Scientist: Our target is the DUF5615 domain-containing protein from Bacteria division WOR-3, and the starting binder is an antibody Fv, a VH paired with a VL. Residues are numbered sequentially along each chain, not by an antibody scheme.
Target sequence: MKINIGYLEGTDPLILSRCAALGINTIPLSNGWDNHGKYIGLLSKTDNVSLVIAYLHKLIAPPEMETKPGDFLNACKIHRIPVLVICHEKMIAQAKKKLSGVKAKLYWVTPATFFDTVMKILKMK
Starting VH and VL: VH: DVKLVESGGGLVKLGGSLKLSCAASGFTLNHYKMSWVRQTPEKRLELVAVILPLGVGIYYPDTVKGRFTISRDNAQNTLYLQMSSLKSEDTALYYCARQEYYGHGAFDYWGQGTTLTVSS VL: DVVMTQTPLSLPVSLGDQASISCRSSQSLLGDNGDNYLHWYLQKPGQSPKLLIYKASNRASGVPDRFSGSGSGTDFTLKISRVEAEDLGVYFCSQNKYGRPTFGGGTKLEIK

Predicted starting complex, target first:
């Protein structure tokens, strides 16, 4: 059984390539206003997604759209899919404020700590 | 079979109101990104409203913001466009369109359209 | 909004001719996975638009192979290798990379 990671637009191609080299499938997902892949709000158990990767700015709604990060991450909460939020270390405190209403499990990473955190969550060695 | 059928168009005076309907069959409307797209008398296509799956987000261009409201009724599998404060530039053929579910997001199914004419 | 510019506005042809339609976007439509979020629609007379090409170069189901799409980034082309009567109508390009989809002004393919 292969491990599947969902990713929002803008994820570093090197990260995706490293996942592929380890036999980890990467599945493009949409935050709703782009068309990168399946809408993240429609994730279900049958998608078999173990983890979602997103840069912080992809989790924040455009000003013209009335939605909250928790609203479109509710599927991740329901299906217990953790979300890795990639942001610069200096911005983590601000990012936590922006996503304070989100009830899905969030992990806060920088580009430097990202891959080690993925391996820990997926329990890979 | 996927099918979209618009209705409710007609002749309305300036400043009037009208509600368009789009009956969907062959798929669950609530699981798709749905749009209203209008075609002007000059044949130009313009997006006028988008509703995200599960109703979690709604989108209007500035030309209609505050005057138009997109909604859906999941029990009837029907999409709506409530229009008010109608202007002459709202005269158009209004299409209900479905955006493809799993990748490219192109409008893969369109209804036949319903015509709104705004008269002075 | 992303502005889509089509040329020509009208393209008169004889049956059997090759046809070429250009679409240019004000912003790059190239995504991080190498896909271009550019689509082509054909609206035949008296009909609603129908999807013809998605992601710049992929034919929708049932579209004949005489239709081909090409291009990347900001410049895209639709070609018809041999025009048939059923190909007449208005062709629209459209983008959907940046949230709200936008459309080109259309190109009317018609008989000389």
How does the starting design sit?

Colleague: Nothing here was measured: the structures and the binding effects are all computational predictions. In the model, VH does much of the work through CDR-H2. Leu52 rests against the target's Gly32 and Met65, Pro53 against Tyr39 and Leu42, Leu54 against Leu42, and Tyr59 against Glu64. Val56 touches Tyr39 and hydrogen-bonds to Thr67 through its own backbone. In CDR-H1, the Lys33 side chain hydrogen-bonds to the backbone of Gly32. In CDR-H3, Tyr101 lies on Leu42 and Tyr102 on Lys38. From VL, Asp32 hydrogen-bonds to His36 and to the backbone of Gly10, while Tyr37 and Asn96 both contact Asn35.

Scientist: The first trial is in CDR-H3 of VH: histidine 104 to asparagine. What happens?

Colleague: Predicted binding is essentially unchanged, so the baseline stays as it is. Neither His104 nor Asn104 holds a steady contact with the target. The likely reason is simply that this side chain sits away from the interface.

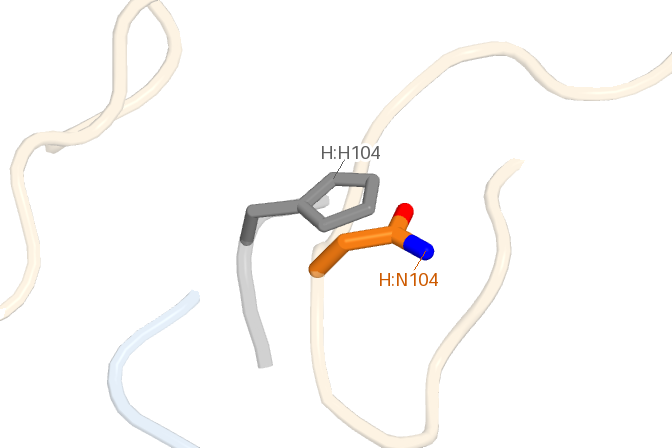
VH histidine 104 to asparagine, with the old side chain gray and the new one orange; no target residue is close enough to be drawn. Only one of the repeated predictions is pictured each time, with dashes for its possible hydrogen bonds; the text follows the consensus of the predictions, so the two can differ.

Scientist: Next door, VH glycine 103 to glutamine. Does a longer polar side chain find something?

Colleague: No, the edit is predicted to be tolerated, nothing more, and it isn't kept. Gly103 only grazes the target's Asn35, and Gln103 makes no lasting contact. VL Tyr37 also loses its contact with Asn35 in this model, yet the ranking hardly moves. The contacts don't say what compensates.

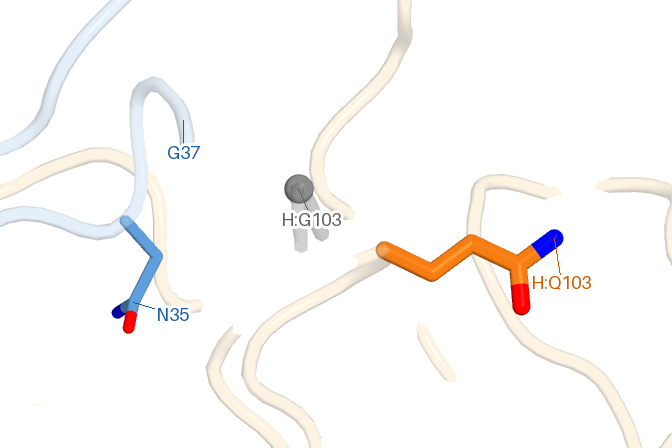
VH glycine 103 to glutamine, near the target's Asn35 and Gly37.

Scientist: Now CDR-H1: VH lysine 33 to isoleucine.

Colleague: It is predicted to bind more weakly, and the baseline keeps its lysine. Lys33 hydrogen-bonds to the backbone of the target's Gly32. Isoleucine has no polar group in its side chain to replace that bond, which probably explains the loss. The model doesn't place Ile33 reliably enough to say more.

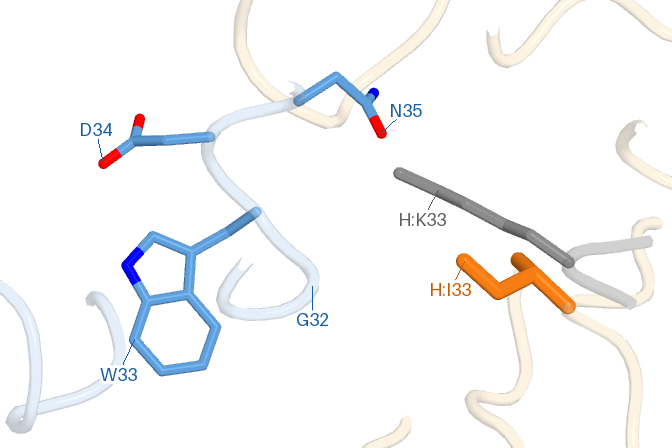
VH lysine 33 to isoleucine, near the target's Gly32, Trp33, Asp34 and Asn35.

Scientist: Back in CDR-H3, VH tyrosine 101 to glycine. That removes a whole aromatic side chain.

Colleague: The glycine version is superior by the score and becomes the new baseline. Tyr101 lay against the target's Leu42. Gly101 gives that up and makes only light contact with Gly37, Lys38 and Tyr39. Perhaps the bulky ring was a poor fit here, but the contacts alone don't explain the gain.

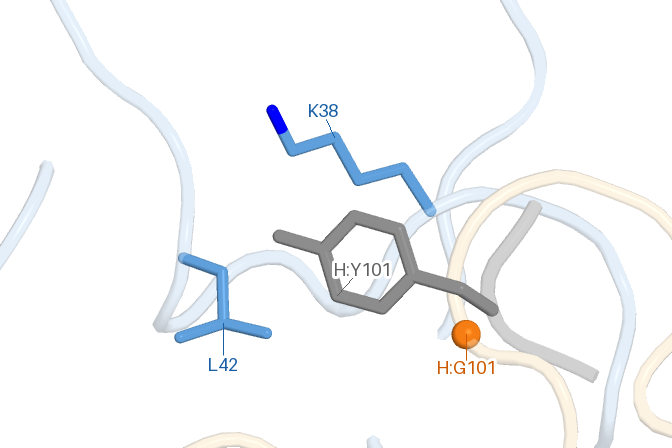
VH tyrosine 101 to glycine, near the target's Lys38 and Leu42.

Scientist: With Gly101 in place, VH lysine 33 to asparagine. This one keeps a polar side chain.

Colleague: Predicted affinity still falls, and the edit is dropped. Asn33 does hydrogen-bond to the backbone of Gly32, just as lysine does, so that bond isn't the whole story. Like isoleucine, asparagine lacks lysine's positive charge, which may matter with the target's Asp34 close by. Elsewhere, VL Asp32 gains a contact with Gly10 and VH Pro53 loses one with Leu42.

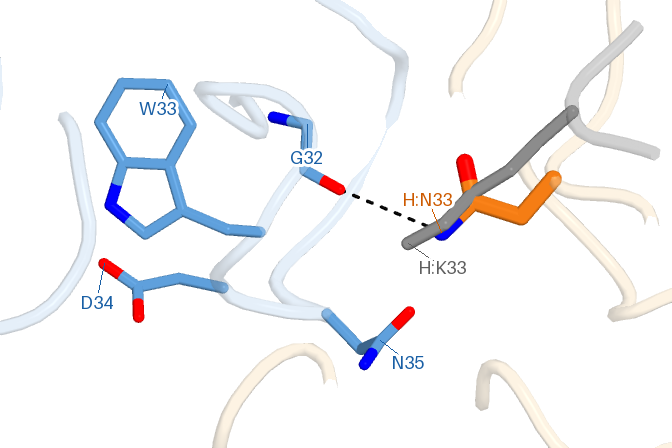
VH lysine 33 to asparagine, near the target's Gly32, Trp33, Asp34 and Asn35.

Scientist: On to CDR-H2: VH leucine 52 to tyrosine.

Colleague: This is inferior by the score, so Leu52 remains. Leucine touches the target's Gly32 and Met65. Tyrosine keeps both and adds Trp33, while Pro53 nearby loses Leu42. More contact doesn't mean a better prediction here; the larger ring may crowd a spot that suits leucine.

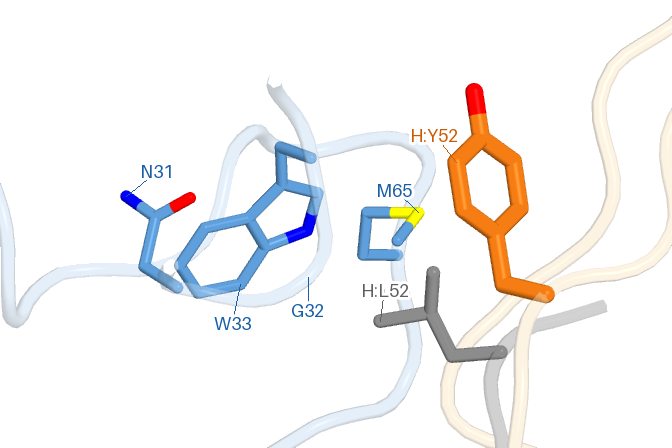
VH leucine 52 to tyrosine, near the target's Asn31, Gly32, Trp33 and Met65.

Scientist: Over to CDR-L3: VL glycine 99 to tyrosine.

Colleague: Predicted binding is improved, and Tyr99 joins the baseline alongside VH Gly101. Gly99 merely brushed the target's Trp33. Tyr99 lies against Trp33, Pro62, Glu64 and Met65, hydrogen-bonds to Glu64, and pairs backbone to backbone with Trp33. An aromatic side chain with a polar hydroxyl plausibly suits this mixed surface. VL Asp32 also picks up a contact with Glu9.

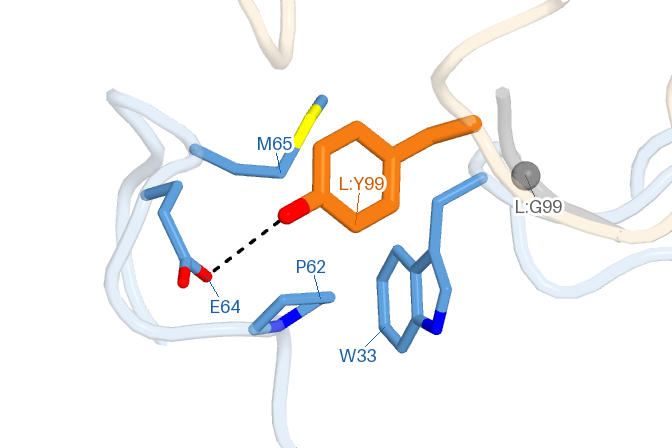
VL glycine 99 to tyrosine, near the target's Trp33, Pro62, Glu64 and Met65.

Scientist: Return to VH 52, then: leucine 52 to glutamate.

Colleague: That is predicted to be severely damaging, and it goes no further. Leucine's contacts with Gly32 and Met65 give way to a side chain the model can't place with confidence. A negative charge is probably a poor substitute for a greasy side chain beside Met65.

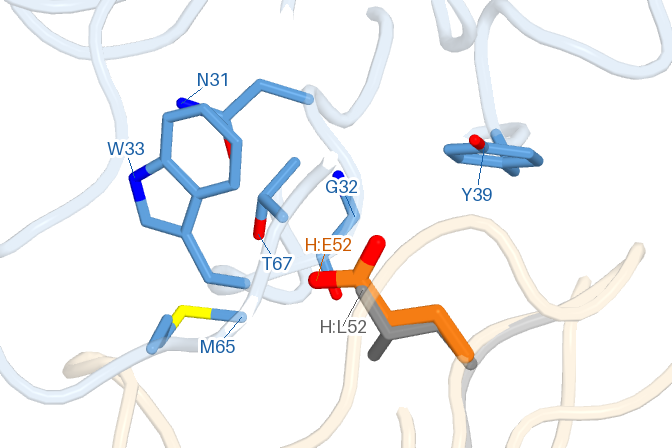
VH leucine 52 to glutamate, near the target's Asn31, Gly32, Trp33, Tyr39, Met65 and Thr67.

Scientist: Here three edits come together: VH phenylalanine 107 to methionine, VL tyrosine 98 to aspartate, and VL tyrosine 99 to glycine.

Colleague: Together they are predicted to bind more weakly, and none is adopted. VH residue 107 has no steady target contact before or after. VL Tyr98 lightly touched Trp33 and Asn35; Asp98 instead puts a negative charge near the target's Asp34. Gly99 surrenders the broad tyrosine contact and its bond to Glu64. Both VL changes look unfavorable, but this trial can't divide the blame.

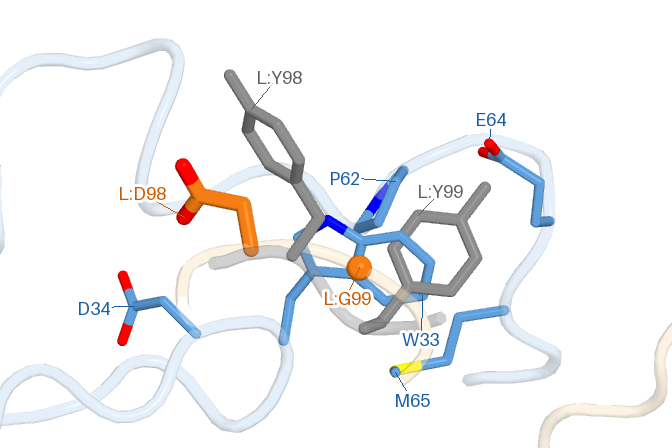
VL tyrosine 99 to glycine and tyrosine 98 to aspartate, near the target's Trp33, Asp34, Pro62, Glu64 and Met65.

Scientist: What if VH 52 has no side chain at all: leucine 52 to glycine?

Colleague: Predicted binding is reduced, and leucine stays. Gly52 has no steady contact where leucine met Gly32 and Met65, so the missing hydrophobic bulk is the likely cause. Further along the loop, Ile58 loses its backbone pairing with the target's Glu66, although Val56 gains Tyr39.

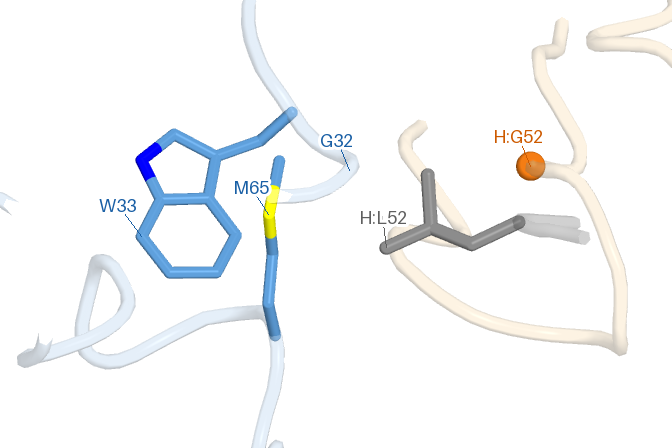
VH leucine 52 to glycine, near the target's Gly32, Trp33 and Met65.

Scientist: Another set of three: VH leucine 52 to proline, VH tyrosine 59 to threonine, and VL tyrosine 37 to leucine.

Colleague: The combination is far inferior by the score, and the baseline is untouched. Before the edits, Leu52 meets Gly32 and Met65, VH Tyr59 meets Glu64 and Met65, and VL Tyr37 meets Asn35. None of the replacements has a dependable modelled position. Losing two aromatic side chains and a leucine at once may well be costly, but the share due to each is unknown.

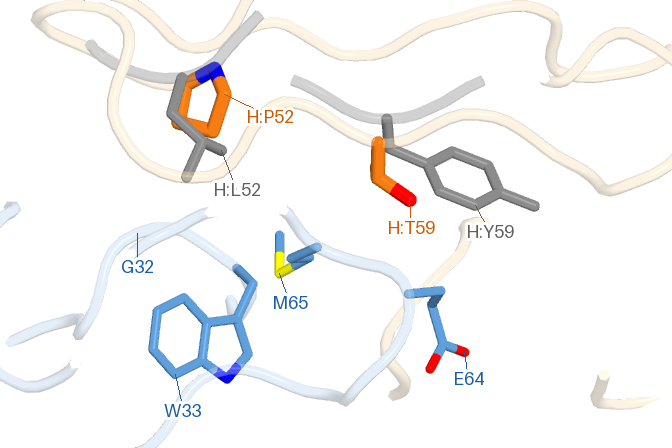
VH leucine 52 to proline and tyrosine 59 to threonine, near the target's Gly32, Trp33, Glu64 and Met65.

Scientist: One position along from Leu52: VH proline 53 to arginine.

Colleague: Predicted affinity falls sharply, and proline is retained. Arg53 still touches the target's Tyr39, as Pro53 did. Around it, though, VH Lys33 loses its bond to the Gly32 backbone and VH His31 loses Leu42. New contacts appear too: Leu52 with Trp33, Val56 with Lys68 through paired backbones, and VL Asp32 with the backbone of Thr11. They don't rescue the ranking. Arginine's size and charge may disturb its neighbors.

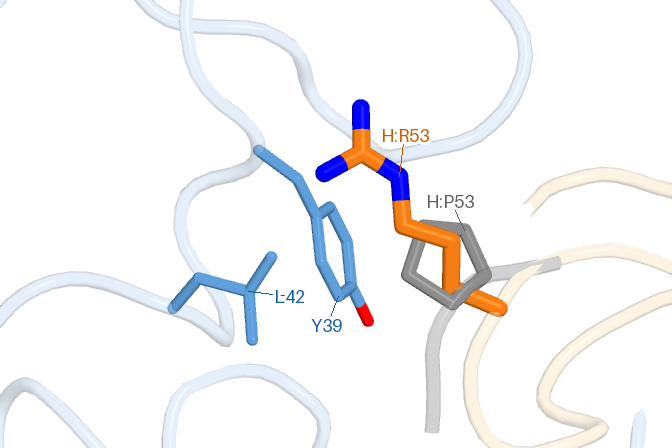
VH proline 53 to arginine, near the target's Tyr39 and Leu42.

Scientist: Glutamate was one charge at VH 52. Now the opposite one: leucine 52 to arginine.

Colleague: It is predicted to be strongly damaging as well, so leucine holds its place. Once again the new side chain has no trustworthy position to set against leucine's contacts with Gly32 and Met65. Since either sign of charge does badly, the trouble is probably charge itself at a hydrophobic contact.

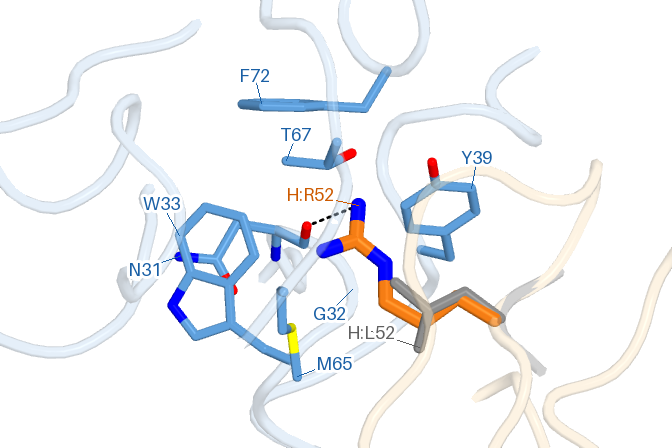
VH leucine 52 to arginine, near the target's Asn31, Gly32, Trp33, Tyr39, Met65, Thr67 and Phe72.

Scientist: Then a purely hydrophobic ring: VH leucine 52 to phenylalanine.

Colleague: Even that is predicted to bind more weakly, and it is set aside. Phe52 keeps Gly32 and Met65 and adds Trp33. Nearby, Leu54 gains Gly41, and Val56 gains Tyr39 and Phe72. The contact list looks richer, so it doesn't explain the drop. As with tyrosine, the ring may be too large.

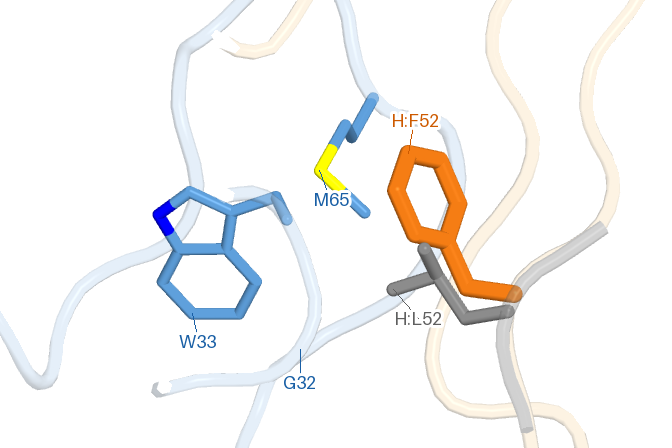
VH leucine 52 to phenylalanine, near the target's Gly32, Trp33 and Met65.

Scientist: In CDR-H3 again, VH tyrosine 102 to lysine.

Colleague: Predicted binding is about the same, and the baseline doesn't change. Tyr102 rests on the target's Lys38, whereas Lys102 only skims Gly37 and Lys38. Val56 gains a backbone pairing with Lys68. The tyrosine ring's contact seems to contribute little.

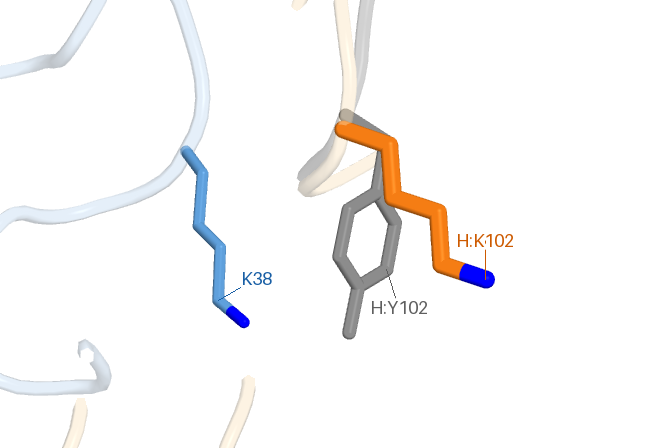
VH tyrosine 102 to lysine, near the target's Lys38.

Scientist: The same position, now in company: VH tyrosine 102 to glutamine, VL asparagine 33 to glycine, and VL asparagine 58 to threonine.

Colleague: As a set they are predicted to be advantageous, and all three enter the baseline. Gln102 has just a light touch on Gly37 and Lys38. VL Asn33 slightly met His36, and Gly33 has no steady contact; VL residue 58 has none either way. VL Asp32 also loses Glu9. The contacts don't account for the improvement, and no trial separates the three edits.

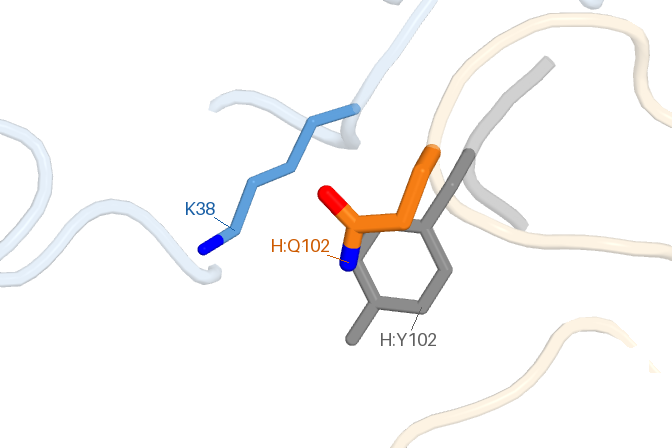
VH tyrosine 102 to glutamine, near the target's Lys38.

Scientist: And at the start of CDR-H3, VH glutamine 99 to threonine?

Colleague: The edit is predicted to be neutral, and Gln99 stays. Both side chains make the same slight contact with the target's Asn35, which fits a position with little influence.

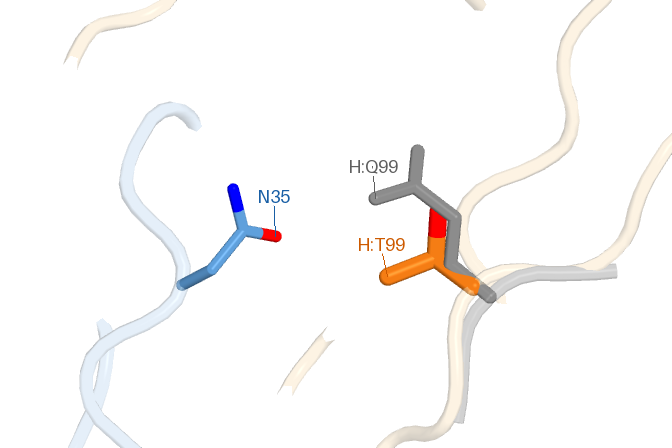
VH glutamine 99 to threonine, near the target's Asn35.

Scientist: Which design ranks best overall, and what does it carry?

Colleague: The baseline after the three-edit gain. It has VH Gly101 and Gln102, with VL Gly33, Thr58 and Tyr99, and is predicted to bind far more tightly than the start.
Best VH and VL: VH: DVKLVESGGGLVKLGGSLKLSCAASGFTLNHYKMSWVRQTPEKRLELVAVILPLGVGIYYPDTVKGRFTISRDNAQNTLYLQMSSLKSEDTALYYCARQEGQGHGAFDYWGQGTTLTVSS VL: DVVMTQTPLSLPVSLGDQASISCRSSQSLLGDGGDNYLHWYLQKPGQSPKLLIYKASTRASGVPDRFSGSGSGTDFTLKISRVEAEDLGVYFCSQNKYYRPTFGGGTKLEIK

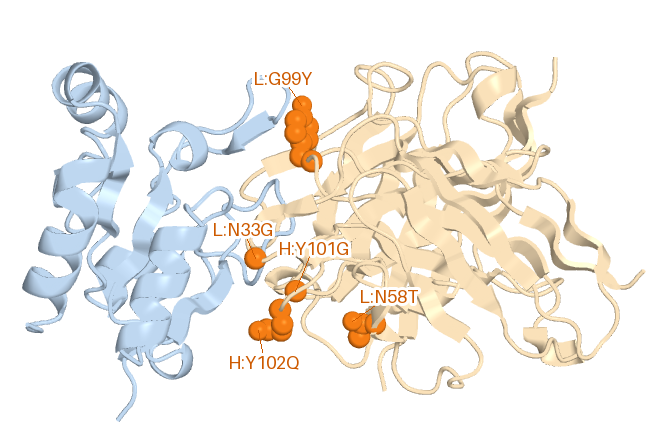
The whole final complex, with the target pale blue, the binder pale orange, and the side chains that differ from the start shown as orange spheres.

Scientist: So what does this target want from a binder?

Colleague: The predictions favor a compact hydrophobic patch from CDR-H2. At VH 52, leucine beats every single replacement tried: glycine loses the contact, the aromatics rank worse despite touching more, and either charge is far worse. Keep proline at VH 53, where arginine does great predicted harm. At VH 33, keep lysine. In the final model it bonds to the backbones of Gly32 and Asp34 and to Asn35, and neither isoleucine nor asparagine matches it.

On VL, tyrosine at 99 is favored for its reach across Trp33, Pro62 and Glu64. VH Tyr59 and VL Tyr37 are sensible to keep, though they were changed only alongside a Leu52 edit. Avoiding a negative charge at VL 98, close to Asp34, is also prudent but not isolated.

CDR-H3 asks for less. Glycine is favored over tyrosine at VH 101, and the edits tried singly at 99, 102, 103 and 104 make little difference. The benefit of Gln102 with VL Gly33 and Thr58 belongs to the set. Above all, count the kind of contact, not just the number.